# Mutating a helical minibinder against a putative pre-16S rRNA nuclease

A loop phenylalanine, with an isoleucine beside it, marks this site on a putative pre-16S rRNA nuclease from Erysipelotrichaceae. Nearby helices present a mix of aliphatic and charged side chains. The binder has 71 residues and three helices. All structures and effects here are computed, with outcomes drawn from comparisons of modelled interfaces, and none is measured.

Target sequence: MKKYLGLDLGSVTCGVSWSDTGFIAGTVKTIRFQPDDYDSALDQILMLCREMNPDQIVLGLPLLENGDAAERAQICMEFGKQLEQEAGIPVFLQDERNTTQESEAIMLDLDISRKHRKKKIDQLAAVAILQRYLDTQVK

Starting binder: MEELKRRVREYVAEVLRLIEEGRPKKEILGVLLEAWREAVEVRRREGVDEEDWEEILAHLRYAVLAVQANQ

Predicted structure:
Amino acid sequence: MKKYLGLDLGSVTCGVSWSDTGFIAGTVKTIRFQPDDYDSALDQILMLCREMNPDQIVLGLPLLENGDAAERAQICMEFGKQLEQEAGIPVFLQDERNTTQESEAIMLDLDISRKHRKKKIDQLAAVAILQRYLDTQVK
Amino acid sequence: MEELKRRVREYVAEVLRLIEEGRPKKEILGVLLEAWREAVEVRRREGVDEEDWEEILAHLRYAVLAVQANQ
């Protein structure tokens, strides 16, 4: 069974998600580091990889709405390359665009109040990133 | 296909009810796995166009996020 580690890299935090089923993503933790201290983030993620032994790493790619890779996306791409080299585990980039729009559409379709569910769901970016990737792996 | 979309909406509604009732996370995830297995089986057996499949996946993803947010 393949194991997946999902990452939502920010400038001061990195959300971490996990799946050992390949179907459903769950939360692990939020890594914290000094602003833009990606060496610290990398060290902490490498430690998690040693502990959890994922078969694949999925890293969110925060493209602009028009698809351009601005500074944040470039930082994530460089981080993913370094992580893959040092962990020896394949890293895949997952487009994060339109996740909020998707959630809002589903809430409307299901006639769900957005005020209390929306707030908490927005805090689970690492889970959303990994779950989207897992969905692309369904044959 | 309209039947599968309807059933997926029913699964998601059940997940949300179980969350409101405070049921164990493991039990709620079991309902999601059942929904997932049914959707995959229907796709394999009957085929599902890409647009319809993405709609089904989006509903199931929303349900996953709802379960994980209720920690």

Binder helix 3 makes most of the initial contacts, while helix 2 covers target F23 and I24 and helix 1 reaches target D109, L110 and I112. Mutations are always in the binder. Each mutant is built on and compared with the baseline, the best design so far.

## Mutant 1

Scored H to D at position 59, Q to S at 68 and A to Q at 69; predicted verdict: strongly detrimental. The model cannot place this mutant reliably. Binder H59 hydrogen-bonds to target D109, so aspartate may introduce repulsion. Serine may be too short to keep binder Q68's bond to the target A25 backbone. The start remains the baseline.

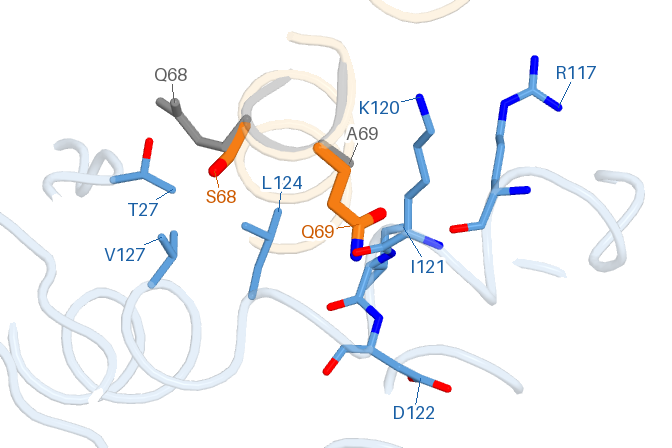
Q to S at 68 and A to Q at 69, overlaid on the earlier pose near target T27, K120 and L124, with old side chains gray, new ones orange and target residues blue. Each close-up shows one of several predicted models, with close polar atoms joined by dashes; the discussion ignores those that don't recur across predictions.

## Mutant 2

Entry note: L to K at position 33, R to K at 61 and L to F at 65 give a mutant predicted to bind far less tightly. No dependable pose emerges. In the baseline, both leucines meet hydrophobic surface: position 33 at target F23 and I24, position 65 at target I121, V127 and A128. Binder R61 forms salt bridges to target E102 and D135, which lysine's smaller charged tip may struggle to span.

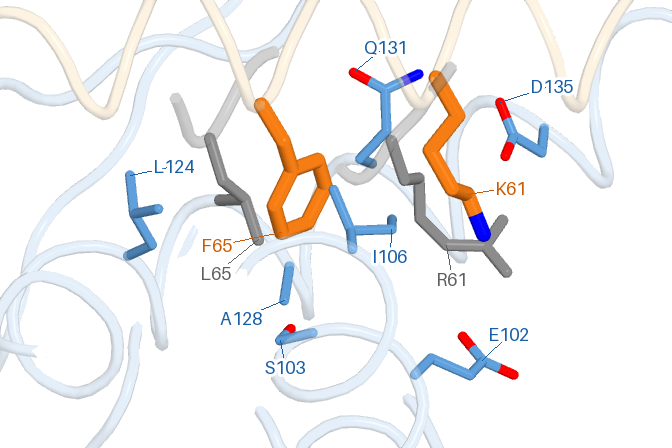
L to F at 65 and R to K at 61, near target E102, A128 and D135.

## Mutant 3

Flagging L to R at position 57, A to Q at 66 and A to R at 69: predicted to be much looser than the baseline. The binding mode is unresolved. Binder L57 rests against target D135, A66 grazes target I121 and A69 touches target K120. Arginine at 69 could bring both crowding and like charge to that lysine.

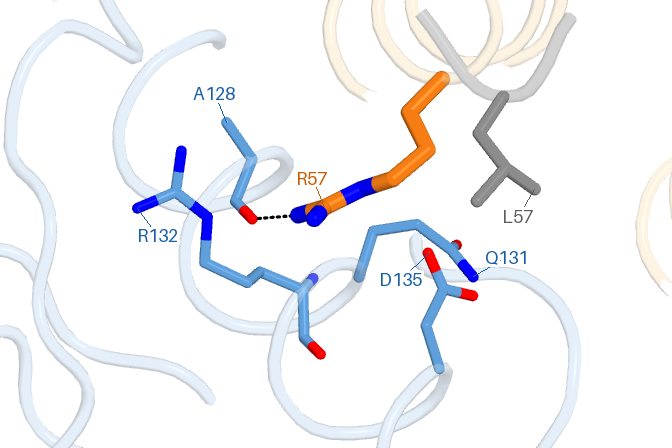
L to R at 57, with target Q131, R132 and D135.

## Mutant 4

If A to K at position 13, L to F at 65 and Q to Y at 68 are applied, binding is expected to fall sharply. Placement is again uncertain. Binder A13 has no stable contact to lose, which points tentatively to helix 3. The ring at 65 may fit the leucine's space poorly, but its effect cannot be separated from that of the tyrosine.

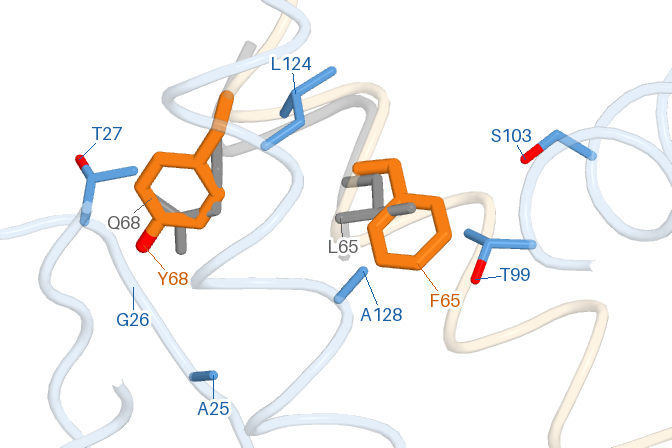
Q to Y at 68 and L to F at 65, near target G26, T27, L124 and A128.

## Mutant 5

Scored L to F at position 29, L to A at 33 and A to F at 69; predicted verdict: a large loss. No trustworthy complex results. Both original leucines contact target I24, so enlarging one and shortening the other may spoil the fit over that loop. Phenylalanine at 69 also adds bulk beside target K120.

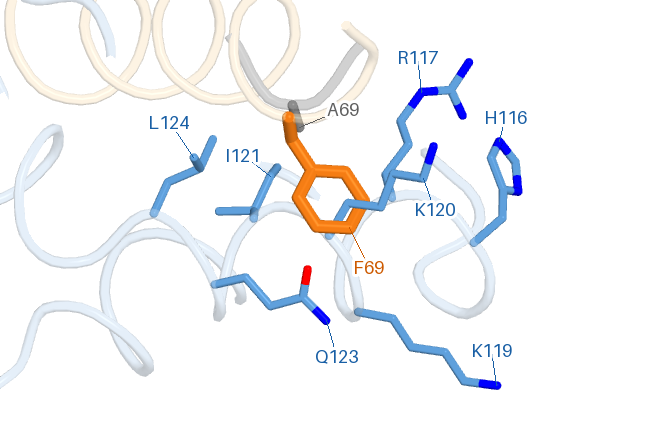
A to F at 69, overlaid on the earlier pose near target K120, I121 and L124.

## Mutant 6

Entry note: with R to Q at position 9, L to Q at 32 and R to H at 61, the binder is predicted to hold the target far more weakly. Binder Q9 loses the salt bridge to target D109. Binder H61 hydrogen-bonds to target D135, but the arginine's salt bridges to D135 and E102 are gone.

Binder Q32 now meets target I24, and binder Q68 shifts its hydrogen bonding from target A25 to T27. These contacts apparently cannot make up for the lost charge pairing.

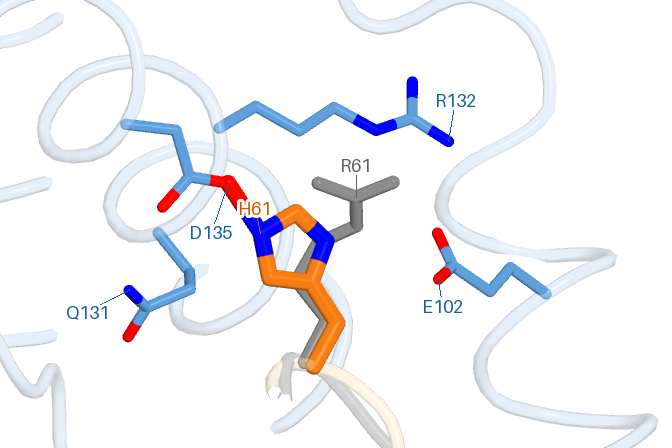
R to H at 61, with the old binder overlaid on the new pose, near target E102, Q131, R132 and D135.

## Mutant 7

Flagging Y to E at position 62, Q to L at 68 and A to W at 69: modelled as far looser. The mutant finds no reliable position. Binder Y62 lies against a largely hydrophobic patch including target I106, M107 and I112, an unlikely home for glutamate. Leucine at 68 cannot hydrogen-bond through its side chain, and tryptophan may crowd position 69.

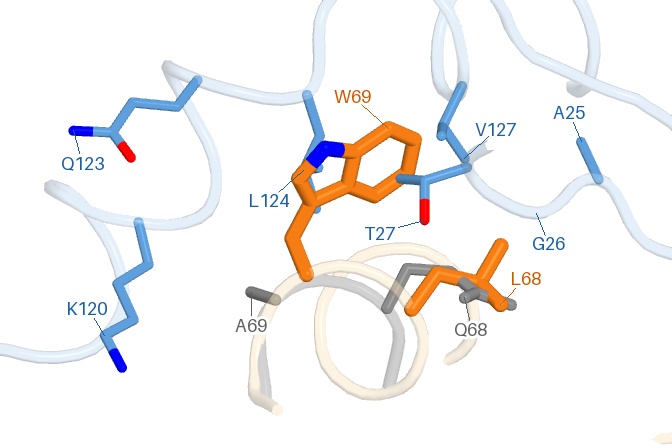
Q to L at 68 and A to W at 69, overlaid on the earlier pose near target G26, K120 and L124.

## Mutant 8

If W to Y at position 36, V to F at 40 and Q to F at 68 are applied, predicted binding goes up. Binder Y36 keeps the tryptophan's contact with target F23, adds I24, and hydrogen-bonds to target Q131 and D135. Where valine only brushed target V138, binder F40 reaches target F23 and K139. Binder R37 also settles against F23.

Binder F68 gives up the bond to the target A25 backbone and covers target G26, T27 and L124. Broader ring contacts and a well-placed hydroxyl plausibly explain the gain, though no mutation is isolated. All three enter the baseline.

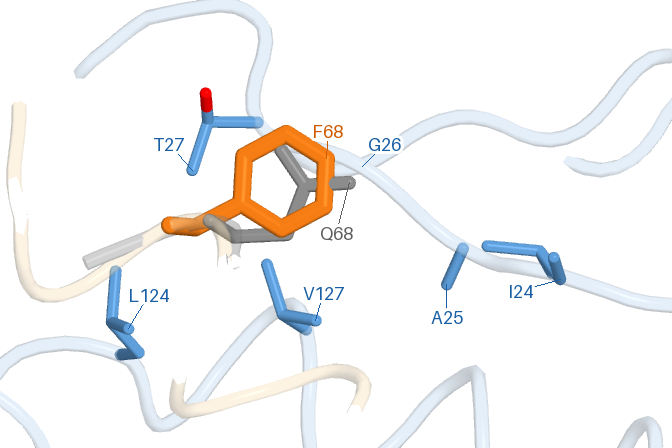
Q to F at 68, with target G26, T27 and L124.

## Mutant 9

Scored L to N at position 32, R to E at 61 and L to A at 65; predicted verdict: strongly detrimental. The model offers no credible pose. Glutamate at 61 reverses the charge facing target E102 and D135. Alanine at 65 probably leaves a gap against target L124, V127 and A128. Binder L32 has only a marginal contact with target I24 to lose.

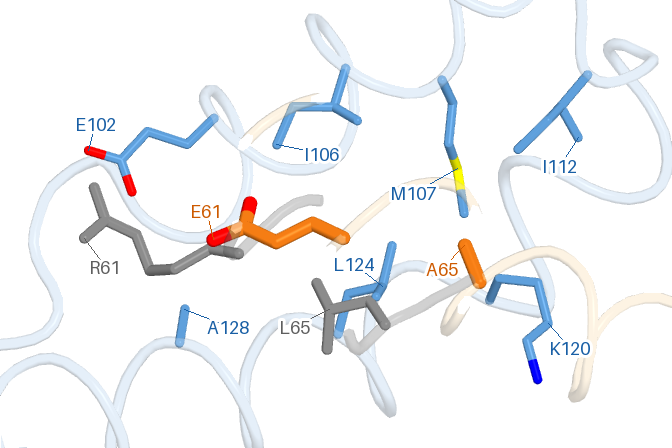
R to E at 61 and L to A at 65, near target E102, L124 and A128.

## Mutant 10

Entry note: R to F at position 37, A to F at 58 and V to N at 64 leave predicted binding about level with the baseline. The rings keep their predecessors' partners, target F23 for position 37 and target E102 and I106 for position 58. Binder N64 trades valine's nonpolar contacts for hydrogen bonds to target Q131 and the A25 backbone.

Elsewhere, binder Y62 gains a bond to target D109, while the R9 salt bridge and Y36's bond to target D135 disappear. Gains and losses seem to cancel, and the baseline is unchanged.

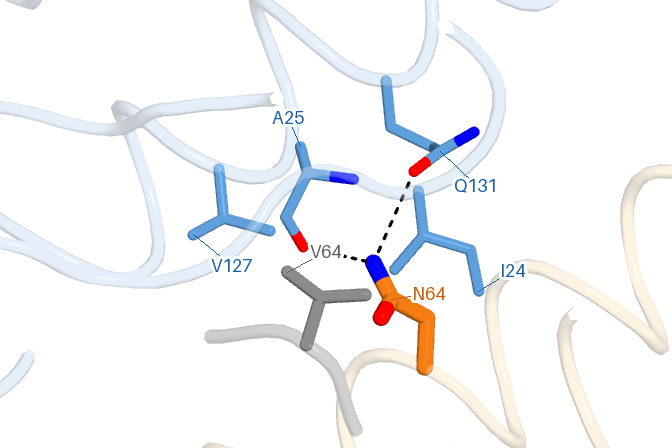
V to N at 64, with target I24, A25 and Q131.

## Mutant 11

Flagging R to K at position 9, L to F at 32 and L to V at 65: expected to be much looser. The interface cannot be modelled with confidence. Lysine keeps the charge facing target D109, and phenylalanine adds bulk near target I24. Valine is shorter than leucine and less suited to a helix, so it may underfill the patch around target V127.

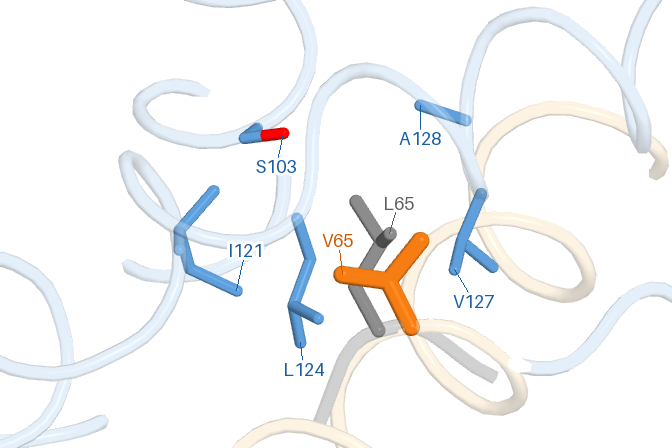
L to V at 65, with target I121, L124, V127 and A128.

## Mutant 12

If L to D at position 57, A to N at 58 and Q to W at 71 are applied, predicted binding drops steeply. No pose is dependable. Aspartate at 57 would face target D135, suggesting repulsion. Position 58 accepted phenylalanine in mutant 10, so asparagine's size is an unlikely problem, though its polarity beside target I106 could be. Binder Q71 only skims target T27.

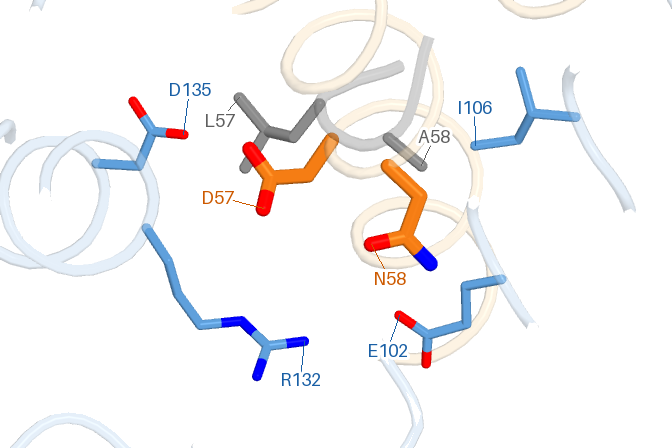
A to N at 58 and L to D at 57, near target E102, I106 and D135.

## Mutant 13

Scored Y to F at position 36, L to Y at 65 and A to Y at 69; predicted verdict: a large loss. The binder's position is uncertain. Phenylalanine lacks the hydroxyl that bonds to target Q131 and D135. The two new tyrosines may also overfill the space beside target I121 and L124, so the hydroxyl's own contribution is unknown.

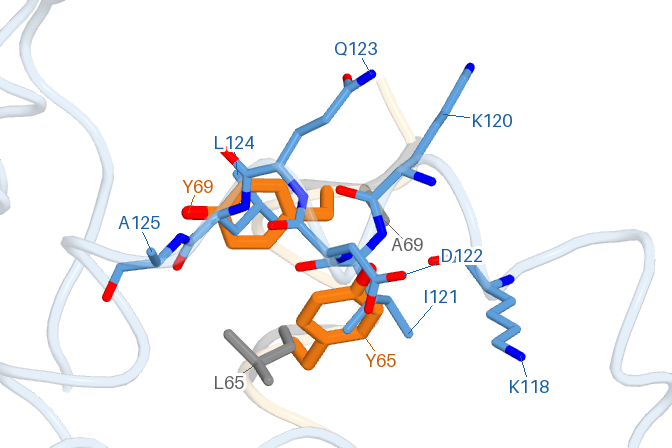
L to Y at 65 and A to Y at 69, overlaid on the earlier pose near target K120, I121 and L124.

## Mutant 14

Entry note: L to M at position 32, L to H at 33 and L to T at 57 yield a mutant predicted to bind more tightly. Binder H33 keeps target I24, leaves F23, and hydrogen-bonds to target T21. Histidine may suit this partly polar loop by offering both a flat ring and a bonding group. Binder M32 still just brushes target I24, and T57 stays against target D135.

The pose shifts. Binder F40 meets target D135, W53 bonds to its backbone, and Y62 bonds to target D109. Binder R9 loses its salt bridge and L16 leaves target I112. The benefit may lie in this rearrangement as a whole. All three mutations are carried forward.

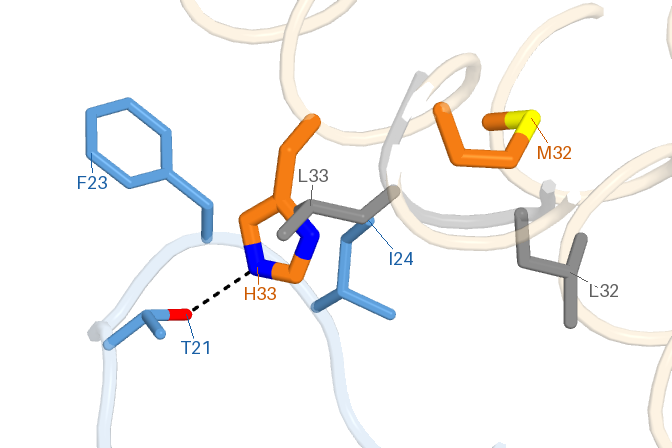
L to H at 33 and L to M at 32, with target T21, F23 and I24.

## Mutant 15

Flagging E to Y at position 14, L to R at 16 and N to K at 70: predicted to be tighter than the baseline. Binder R16 turns an idle position into a salt bridge with target D109, the partner R9 has lost. Binder K70 lies against target L110 and I112, probably through its long aliphatic stem, whereas asparagine only grazed L110. Binder Y36 adds contact with target Q131. Position 14 has no stable contact before or after. This mutant becomes the baseline.

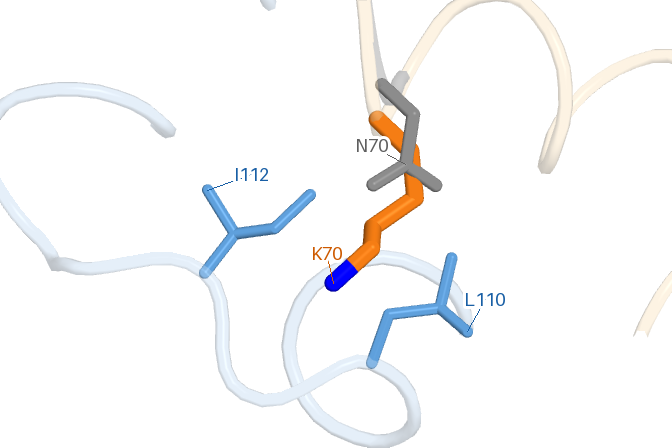
N to K at 70, with target L110 and I112.

## Mutant 16

If Y to K at position 36, Y to R at 62 and K to L at 70 are applied, binding is expected to go down. Binder K36 forms a salt bridge with target D135 but loses Q131. Binder R62 keeps target I106 without the bond to D109, and the R16 salt bridge also disappears. Binder L70 retains target L110 but misses I112. The new charge pair seems not to repay these losses, and the baseline stands.

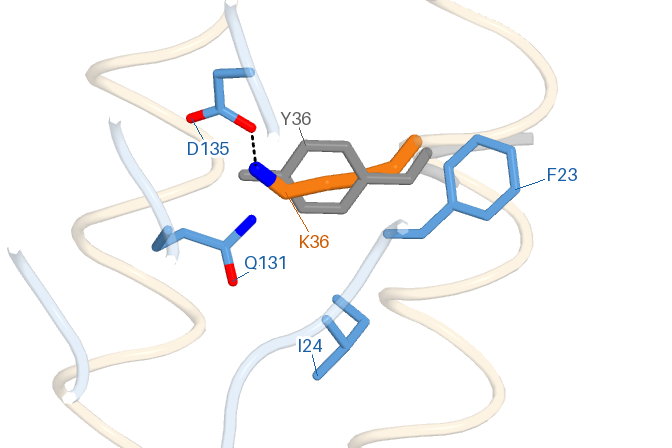
Y to K at 36, with target F23, I24, Q131 and D135.

## Mutant 17

Scored R to E at position 16, F to Y at 40 and F to Y at 68; predicted verdict: detrimental. Binder E16 loses target D109, as expected for like charges. Binder Y40 hydrogen-bonds to target K139 and the L134 backbone but leaves D135. Binder Y68 keeps target G26 and T27 and adds a backbone hydrogen bond with K120. Binder L65 loses target L124, and H33 and Y36 also shed contacts. The added bonds apparently do not offset the lost salt bridge and packing.

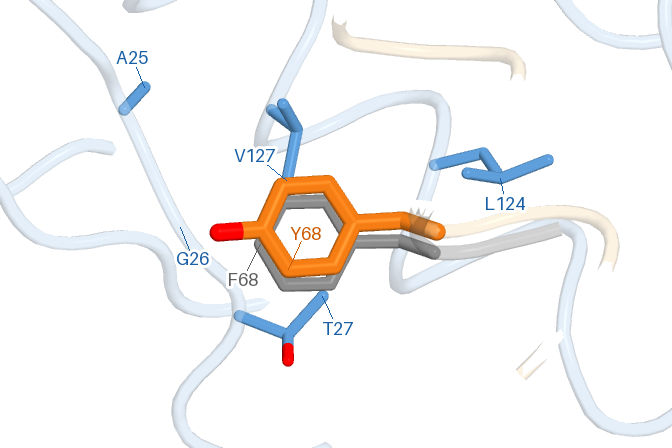
F to Y at 68, with target G26, T27 and L124.

## What the target wants

The best design is mutant 15, which combines the mutations of mutants 8, 14 and 15. Its interface is modelled confidently, and it is predicted to bind far better than the start.

Final binder: MEELKRRVREYVAYVRRLIEEGRPKKEILGVMHEAYREAFEVRRREGVDEEDWEEITAHLRYAVLAVFAKQ

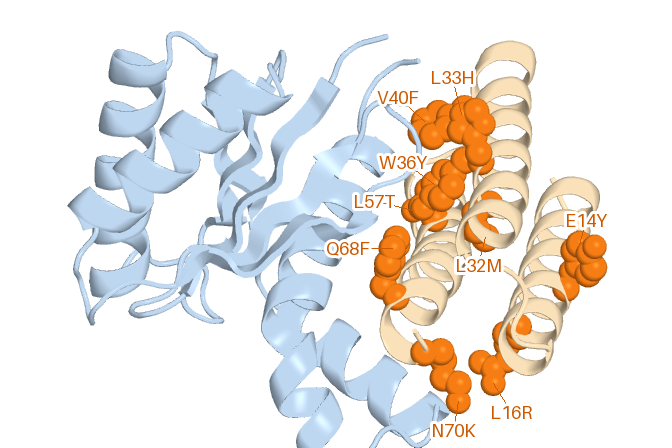
The final complex, with the target pale blue, the binder pale orange and side chains that differ from the start as orange spheres.

Because mutations always come in groups, these preferences are inferences. The predictions favor rings around target F23: binder H33, Y36 and F40, with the Y36 hydroxyl reaching target Q131 and D135. They favor arginine at binder position 61, between target E102 and D135, and at 16, opposite target D109, which binder Y62 also bonds.

Along helix 3, they favor leucine at 65 against target L124, V127 and A128, phenylalanine at 68 over target G26 and T27, and a long side chain such as lysine at 70 across target L110 and I112.

The predictions argue against acidic residues facing the target's carboxylates, as at binder positions 16, 57, 59 and 61. They also discourage resizing L65 or enlarging A69, since every mutant doing either is predicted to be far weaker.